Side-chain swaps in a nanobody against a Treponema methyltransferase domain protein

The target was a methyltransferase type 12 domain-containing protein from Treponema.

Target sequence: MPNSFRMGIMDTAYFDSKAETWDARSARALRAEKIYNGIIAELYMNPGDHVLDFGCGTGLLGFQFIDAAGTVTFADTSSGMLEQVRKKAASLQGGKVKILDLTKHDVAETYNIIVSLLALHHIEDVEGTVYNLASHVGENGYICFSDLDLEDGSFHYPEVAPHNGIDRTVITDALRKGGMDIICNKTVYTEEKIIDGTVKTYPIFLIIGKRVG

Starting nanobody, numbered sequentially along the chain: EVQLVESGGGLVQPGGSLRLSCAASGFIFKYLSMSWVRQAPGKGLEWIGRIGYYGIIDYNPSLKSLVTISRDNSKNTLYLQMNSLRAEDTATYYCARGFLFDGESGTESDSGPTYWGQGTTVTVSS

In silico complex, binder last:
């Protein structure tokens, strides 16, 4: 019925409107770097690996894989975000970067490593998305989700996301149903915001599944 | 155990219509891409199209005007509607699970779909 990739009525337009200034907020870049470091501590990469950055935004996480990977595919629904990825990729060797517009194409290839940072809580059907992505992980491959733990809705206030964080068991159950072994489930970063004079904290988890065999 | 069972084939006159079905079990059908392929007698496999989890349907451009792919997730069933059938559409029709074909290359990956049905035969003949 509704497209499970509909991230809410304003999600694509909202992200398009922010795309040109997204990276100027250096806190987002530092967060992505810390999460990248958490990922690489838990897995092994080979030089020819094909990486998918699912819900990539401007590519803050995916571009950190460029030197080590054979190819990185950047997938999003926002044309504004994908244009920023194209701009960043302009100086790179041809064939290193692929763009996947999820409004036009499904994920259709197999990847050695799939990563996703802060995308799932914007997606209406988390279980279906995780199960589908797991089917795109090759032998001995990895899938890595980093996202918000459950919170009271204040993280995006005054904007509304489809989910106020994610119950980790939704992800781990879907990964297990998809044939993945859970090799990591921990808090990897804690975001802080000042709201009404009070510091609120928002833990961000890292869950990694591995396809053995 | 993953199973795909095609049905609905048979003899049909030129210009006629036919709807094929594929009953799926052993996986969470609604979350995965499904494909139709056919093989005419003495010919290789020909990709017909794919319906994705996200609702995007990709068709072989040469068949796009003749076929419609749909799915009913409540019944775990994939459908192929064929119209204005011609003798050259005589083939065994198979459903397949997943992202079997890159629409540009038609190439399977190492972890690509290994699950095919047994097929259902369509004969277009006066």

All structures and changes in binding described here were computed by a predictive model, not measured.

(1) The swap P113R replaced a proline in the binder's CDR3 that had no stable contact with the target. Relative to the starting design, it strengthened the predicted association, and this variant became the template for further swaps. Arg113 lay against target Arg211 despite their like charges, and the pose shifted, with binder Phe101 taking over from Phe99 against target Ala108. The longer side chain may have helped, as may releasing the backbone from proline's constraint.

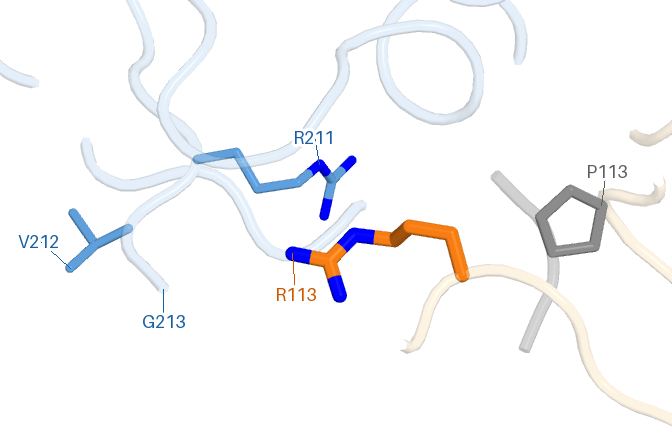
P113R near target Arg211, Val212 and Gly213, with the old binder laid onto the new pose, the old side chain in gray, the new one in orange and target residues in blue. Dashes in these pictures mark polar contacts in a single prediction; some don't hold up in repeat predictions, and the text doesn't count them.

(2) R50L changed a CDR2 arginine that only grazed target Ala108. Taken on its own, the swap appeared to disfavor predicted binding strongly, and the template was retained. Leu50 found no lasting partner. Target Asp106 lost its contacts with binder Tyr53 and Ile56, although it gained others with Tyr54. The arginine's positive charge probably helped to settle the loop around this acidic residue.

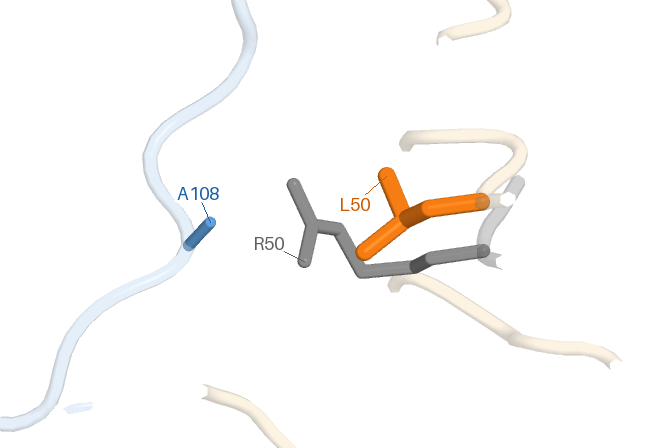
R50L beside target Ala108.

(3) L100N and G103Y were made together in CDR3. Binder Leu100 had rested on target Glu109 and Thr110, while Gly103 had no regular contact. With both adopted, the target was expected to be held far more tightly, and the variant became the template. Asn100 stayed against Glu109 and hydrogen-bonded to the backbone of Thr110. Tyr103 lay across target Leu100, His105 and Ala108 and bonded to the backbone of target Asp106. Both side chains plausibly suited a loop with exposed backbone groups, but their contributions could not be separated.

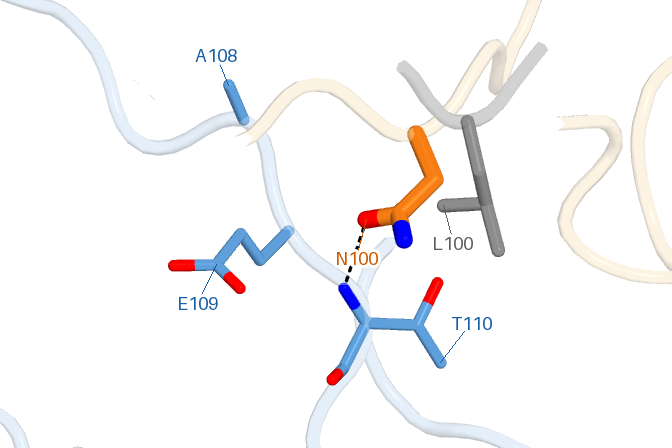
L100N with target Ala108, Glu109 and Thr110.

(4) F99L altered a CDR3 phenylalanine that by now only brushed target Ala108. By the model's reckoning, this variant was a stronger binder than the template, which it replaced. Leu99 touched Ala108 just as lightly, but neighboring Asn100 gained a hydrogen bond to target Thr110, while binder Arg50 and Asp58 lost theirs to target Val107 and His105. A smaller residue may have let CDR3 sit more comfortably, though these mixed changes gave no clear explanation.

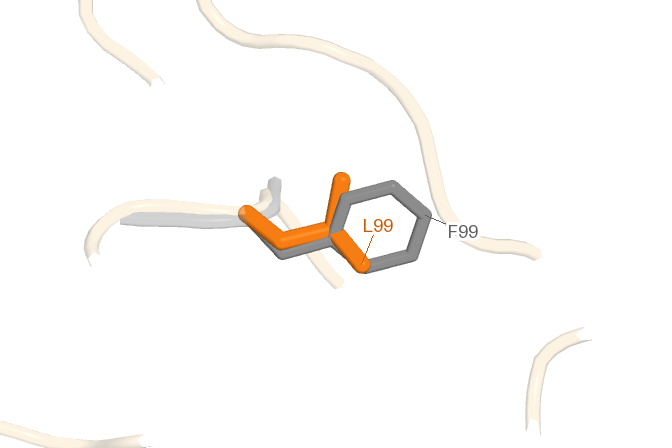
F99L, with no target residue close enough to be drawn.

(5) Y103Q was paired with R113K. Tyr103 had covered target Leu100, His105 and Ala108 and bonded to the Asp106 backbone, and Arg113 had leaned on target Arg211. The variant was predicted to be a far worse binder than the template and was set aside. Gln103 kept only the contact with His105, and Lys113 had no consistent partner. Lost packing at either site, or at both, could have been responsible.

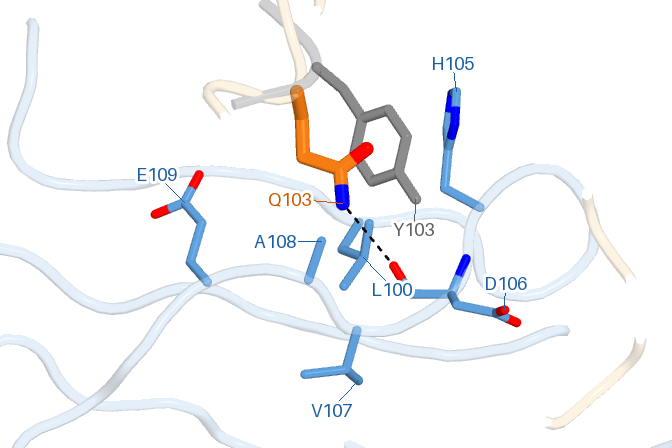
Y103Q with target Leu100 and the stretch from His105 to Glu109.

(6) Y54S removed a CDR2 ring that lay against target Asn3, Phe5 and Asp106. Relative to the template, the swap left the modelled association essentially unaltered, and it was not carried forward. Ser54 hydrogen-bonded to Asp106 through both its backbone and its hydroxyl. These polar contacts seemed to make up for the missing aromatic surface.

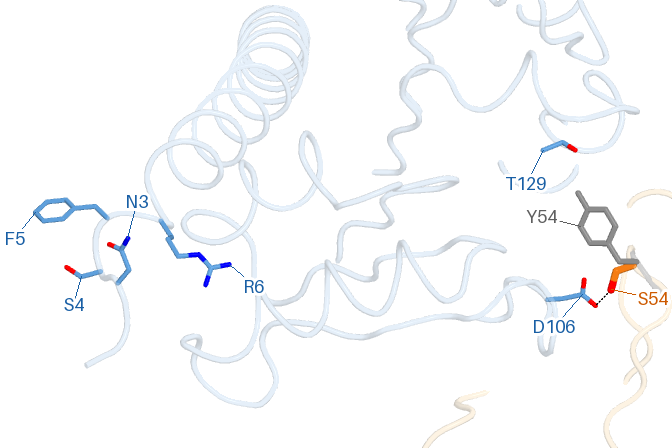
Y54S among target residues including Asn3, Phe5 and Asp106.

(7) I28R replaced a CDR1 isoleucine that rested on target Tyr131 and bonded to it through the binder's backbone. By itself, the swap appeared to disfavor binding in the model, so the template stood. Arg28 kept both contacts and formed a salt bridge with target Glu127, but it also approached target Lys177, and binder Tyr31 lost its contact with Glu127. Repulsion from the lysine and disturbance of Tyr31 may have outweighed the new ion pair.

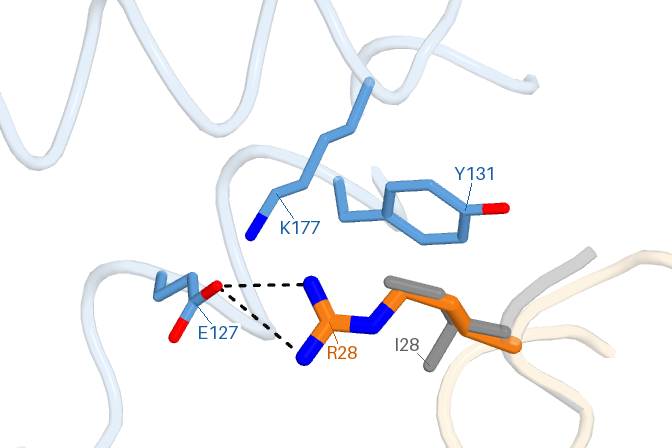
I28R with target Glu127, Tyr131 and Lys177.

(8) F101M and S111R were combined in CDR3. Phe101 had shared a backbone-to-backbone hydrogen bond with target Ala108, and Ser111 had scarcely reached target Thr110. Had the pair been adopted, the target would have been held far more weakly, according to the prediction. Met101 only skimmed target Ala108 and Glu109. Arg111 engaged target His50 and formed a salt bridge with Glu109, but sat near target Lys98, which lost its salt bridge to binder Asp102. Binder Arg113 also left target Arg211. The new contacts apparently did not repay those lost, though neither swap could be blamed alone.

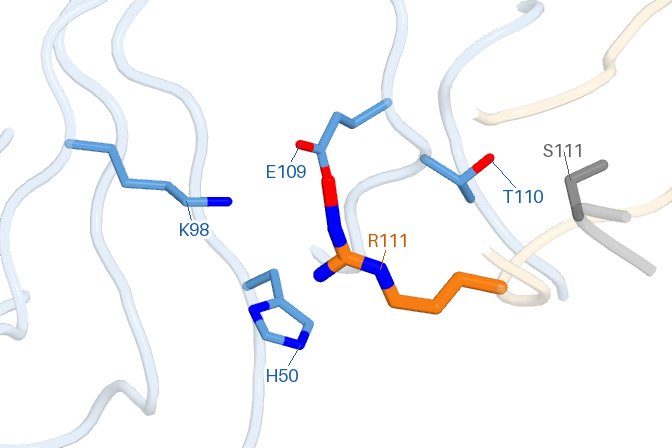
S111R with target His50, Lys98, Glu109 and Thr110.

(9) S33G removed a small CDR1 side chain in marginal contact with target Asp106, Val107 and Asn132. The model judged this variant a stronger binder than the template, and the swap was kept. Gly33 retained only a faint contact with Asn132, but the backbone of binder Tyr54 now bonded to Asp106, and binder Asp58 regained its bond to target His105. Glycine may have given CDR2 room to fit against the target loop.

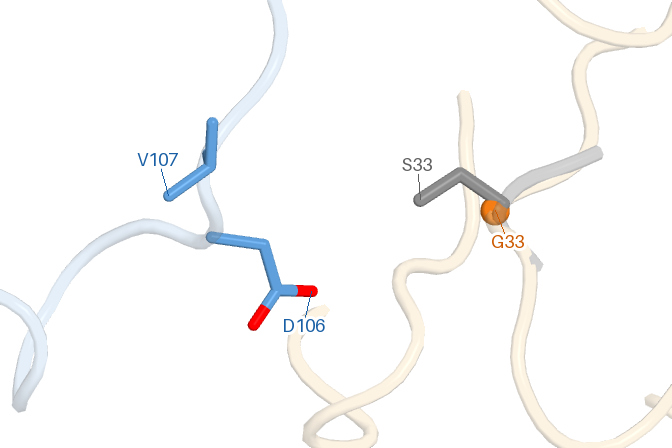
S33G beside target Asp106 and Val107.

(10) Y103P exchanged the CDR3 tyrosine that spanned target Leu100, His105 and Ala108 and bonded to the Asp106 backbone. Toward this target, the variant was predicted to be about as good a binder as the template, which stayed unchanged. Pro103 touched only His105, so the contacts did not explain the tolerance. Proline's rigidity perhaps compensated by holding the loop in a useful shape.

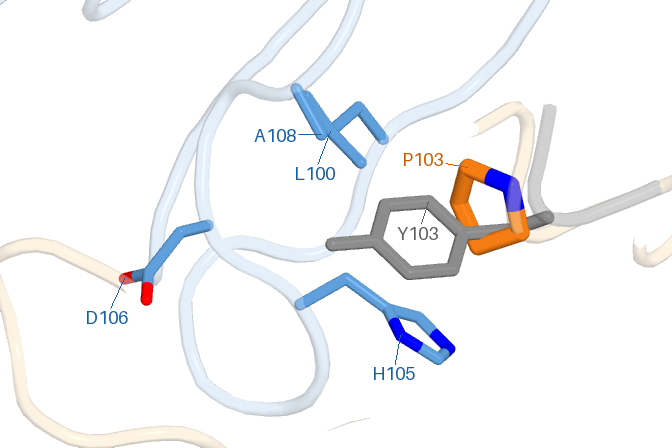
Y103P with target Leu100, His105, Asp106 and Ala108.

(11) Y31G was made together with Y103F. In CDR1, Tyr31 had lain on target Glu127, Gly128 and Tyr131, with its backbone bonded to target Asn132, while Tyr103 had the contacts just described. Relative to the template, the pair greatly weakened the computed association and was dropped. Gly31 hardly reached Tyr131 and Asn132. Phe103 still met target Leu100 and His105 but no longer Asp106 or Ala108. Since proline had been tolerated at position 103, the loss of Tyr31 was the likelier cause, although this variant did not isolate it.

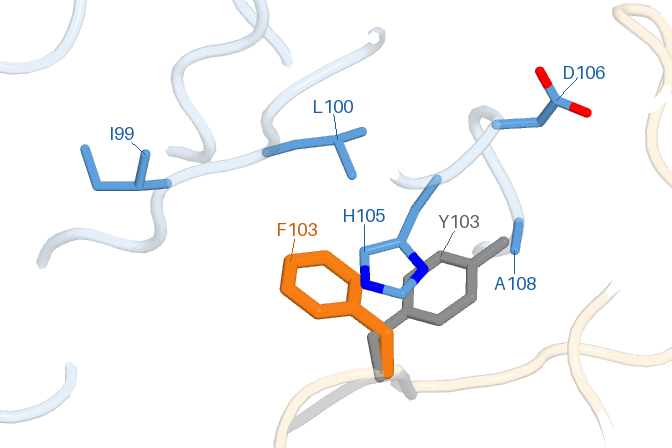
Y103F with target Ile99, Leu100, His105, Asp106 and Ala108.

(12) Y54S was tried again on the template that now carried Gly33, where Tyr54 touched target Phe5 and Asp106 and bonded to the latter through its backbone. Taken alone, the swap appeared roughly neutral for predicted binding and was not retained. Ser54 preserved the backbone bond, added a side-chain bond to Asp106 and nestled against target Asn3 and Ser4. Hydrogen bonding again seemed a fair exchange for the ring.

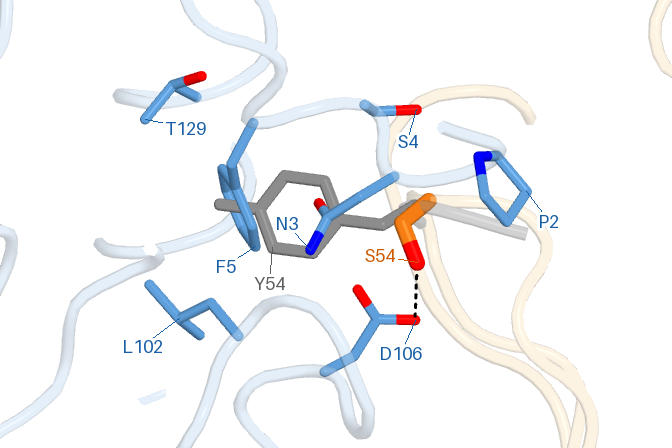
Y54S among target residues including Asn3, Ser4, Phe5 and Asp106.

(13) Y31L changed only the CDR1 tyrosine that contacted target Glu127, Gly128, Tyr131 and Asn132. With leucine there, the target was expected to be held far more weakly, and the template kept its tyrosine. The model could not place this binder reliably, so no new contacts could be assigned. A branched side chain was probably a poor substitute for a flat ring over the helix surface left open by Gly128.

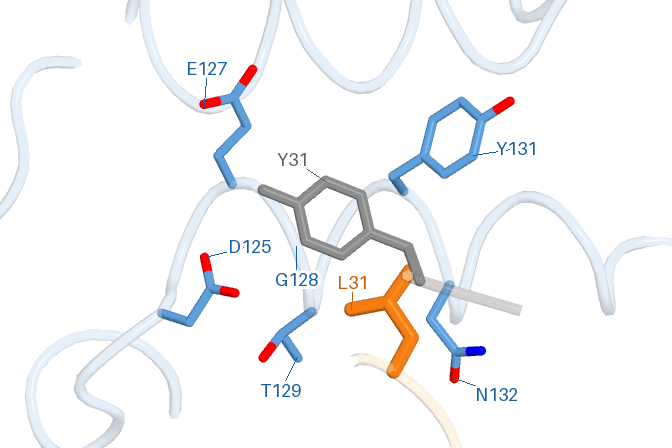
Y31L with target residues including Glu127, Gly128, Tyr131 and Asn132.

(14) Y31R put a long, charged side chain in place of the same ring on the target helix. By the model's reckoning, the variant was a much weaker binder than the template, and it was discarded. Yet Arg31 kept all of the tyrosine's partners and added a salt bridge to target Glu127, so contacts alone did not account for the result. As with leucine, the missing feature may have been the ring's broad, rigid face.

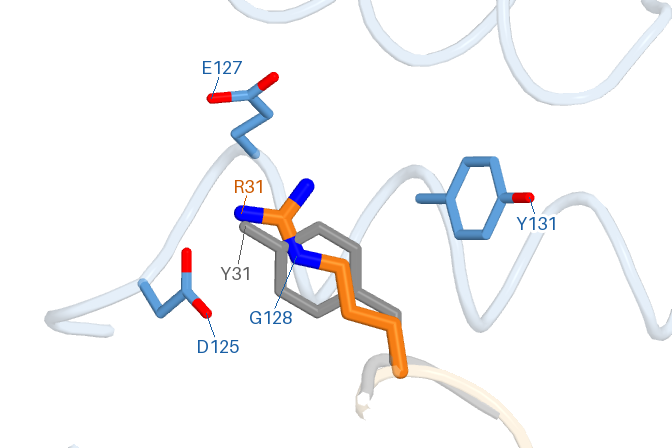
Y31R with target Asp125, Glu127, Gly128 and Tyr131.

(15) R113Q neutralized the CDR3 arginine, which lay along target Arg211 and by this stage formed a salt bridge with target Glu139. The variant was computed to bind the target about as well as the template, which remained in place. Gln113 still lay along Arg211 and hydrogen-bonded both to it and to the backbone of target Val137. Reaching Arg211 therefore seemed to matter more than carrying a positive charge.

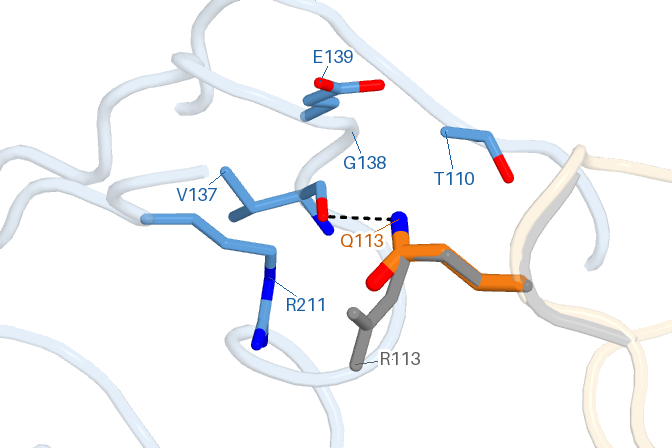
R113Q with target residues including Val137, Glu139 and Arg211.

The best design overall was variant 9, which carried S33G, F99L, L100N, G103Y and P113R. It was predicted to bind far better than the starting nanobody, with a confidently modelled interface.

Final sequence: EVQLVESGGGLVQPGGSLRLSCAASGFIFKYLGMSWVRQAPGKGLEWIGRIGYYGIIDYNPSLKSLVTISRDNSKNTLYLQMNSLRAEDTATYYCARGLNFDYESGTESDSGRTYWGQGTTVTVSS

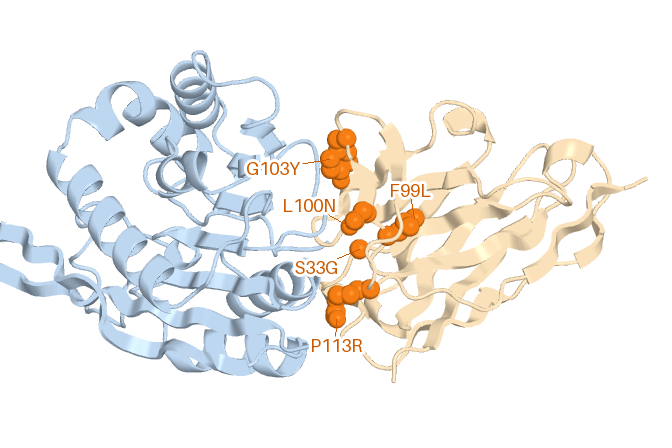
The whole final complex, with the target in pale blue, the binder in pale orange and the side chains that differ from the start as orange spheres.

The predictions favored a binder that covered both the target helix from Glu127 to Ser135 and the target loop from Lys104 to Thr110. On the helix, the clearest preference was for tyrosine at binder position 31, where leucine and arginine both fared far worse. Nearby, isoleucine was preferred to arginine at position 28, and glycine to serine at 33.

On the loop, the favored design gathered binder Arg50, Gly52, Tyr53, Tyr54 and Ile56 around target Asp106. Arg50 supplied a salt bridge that leucine could not, whereas position 54 accepted tyrosine or serine. In CDR3, the predictions favored leucine over phenylalanine at 99, and Asn100 together with Tyr103, although proline served about as well at 103. Position 113 suited arginine or glutamine lying against target Arg211.

The changes to avoid were those that stripped the ring from position 31 or put leucine in place of Arg50, and probably those that broke the links from binder Phe101 and Asp102 to target Ala108 and Lys98. An added salt bridge was no guarantee of stronger predicted binding, since the variants that gained one through arginine at 28, 31 or 111 all fell below their templates.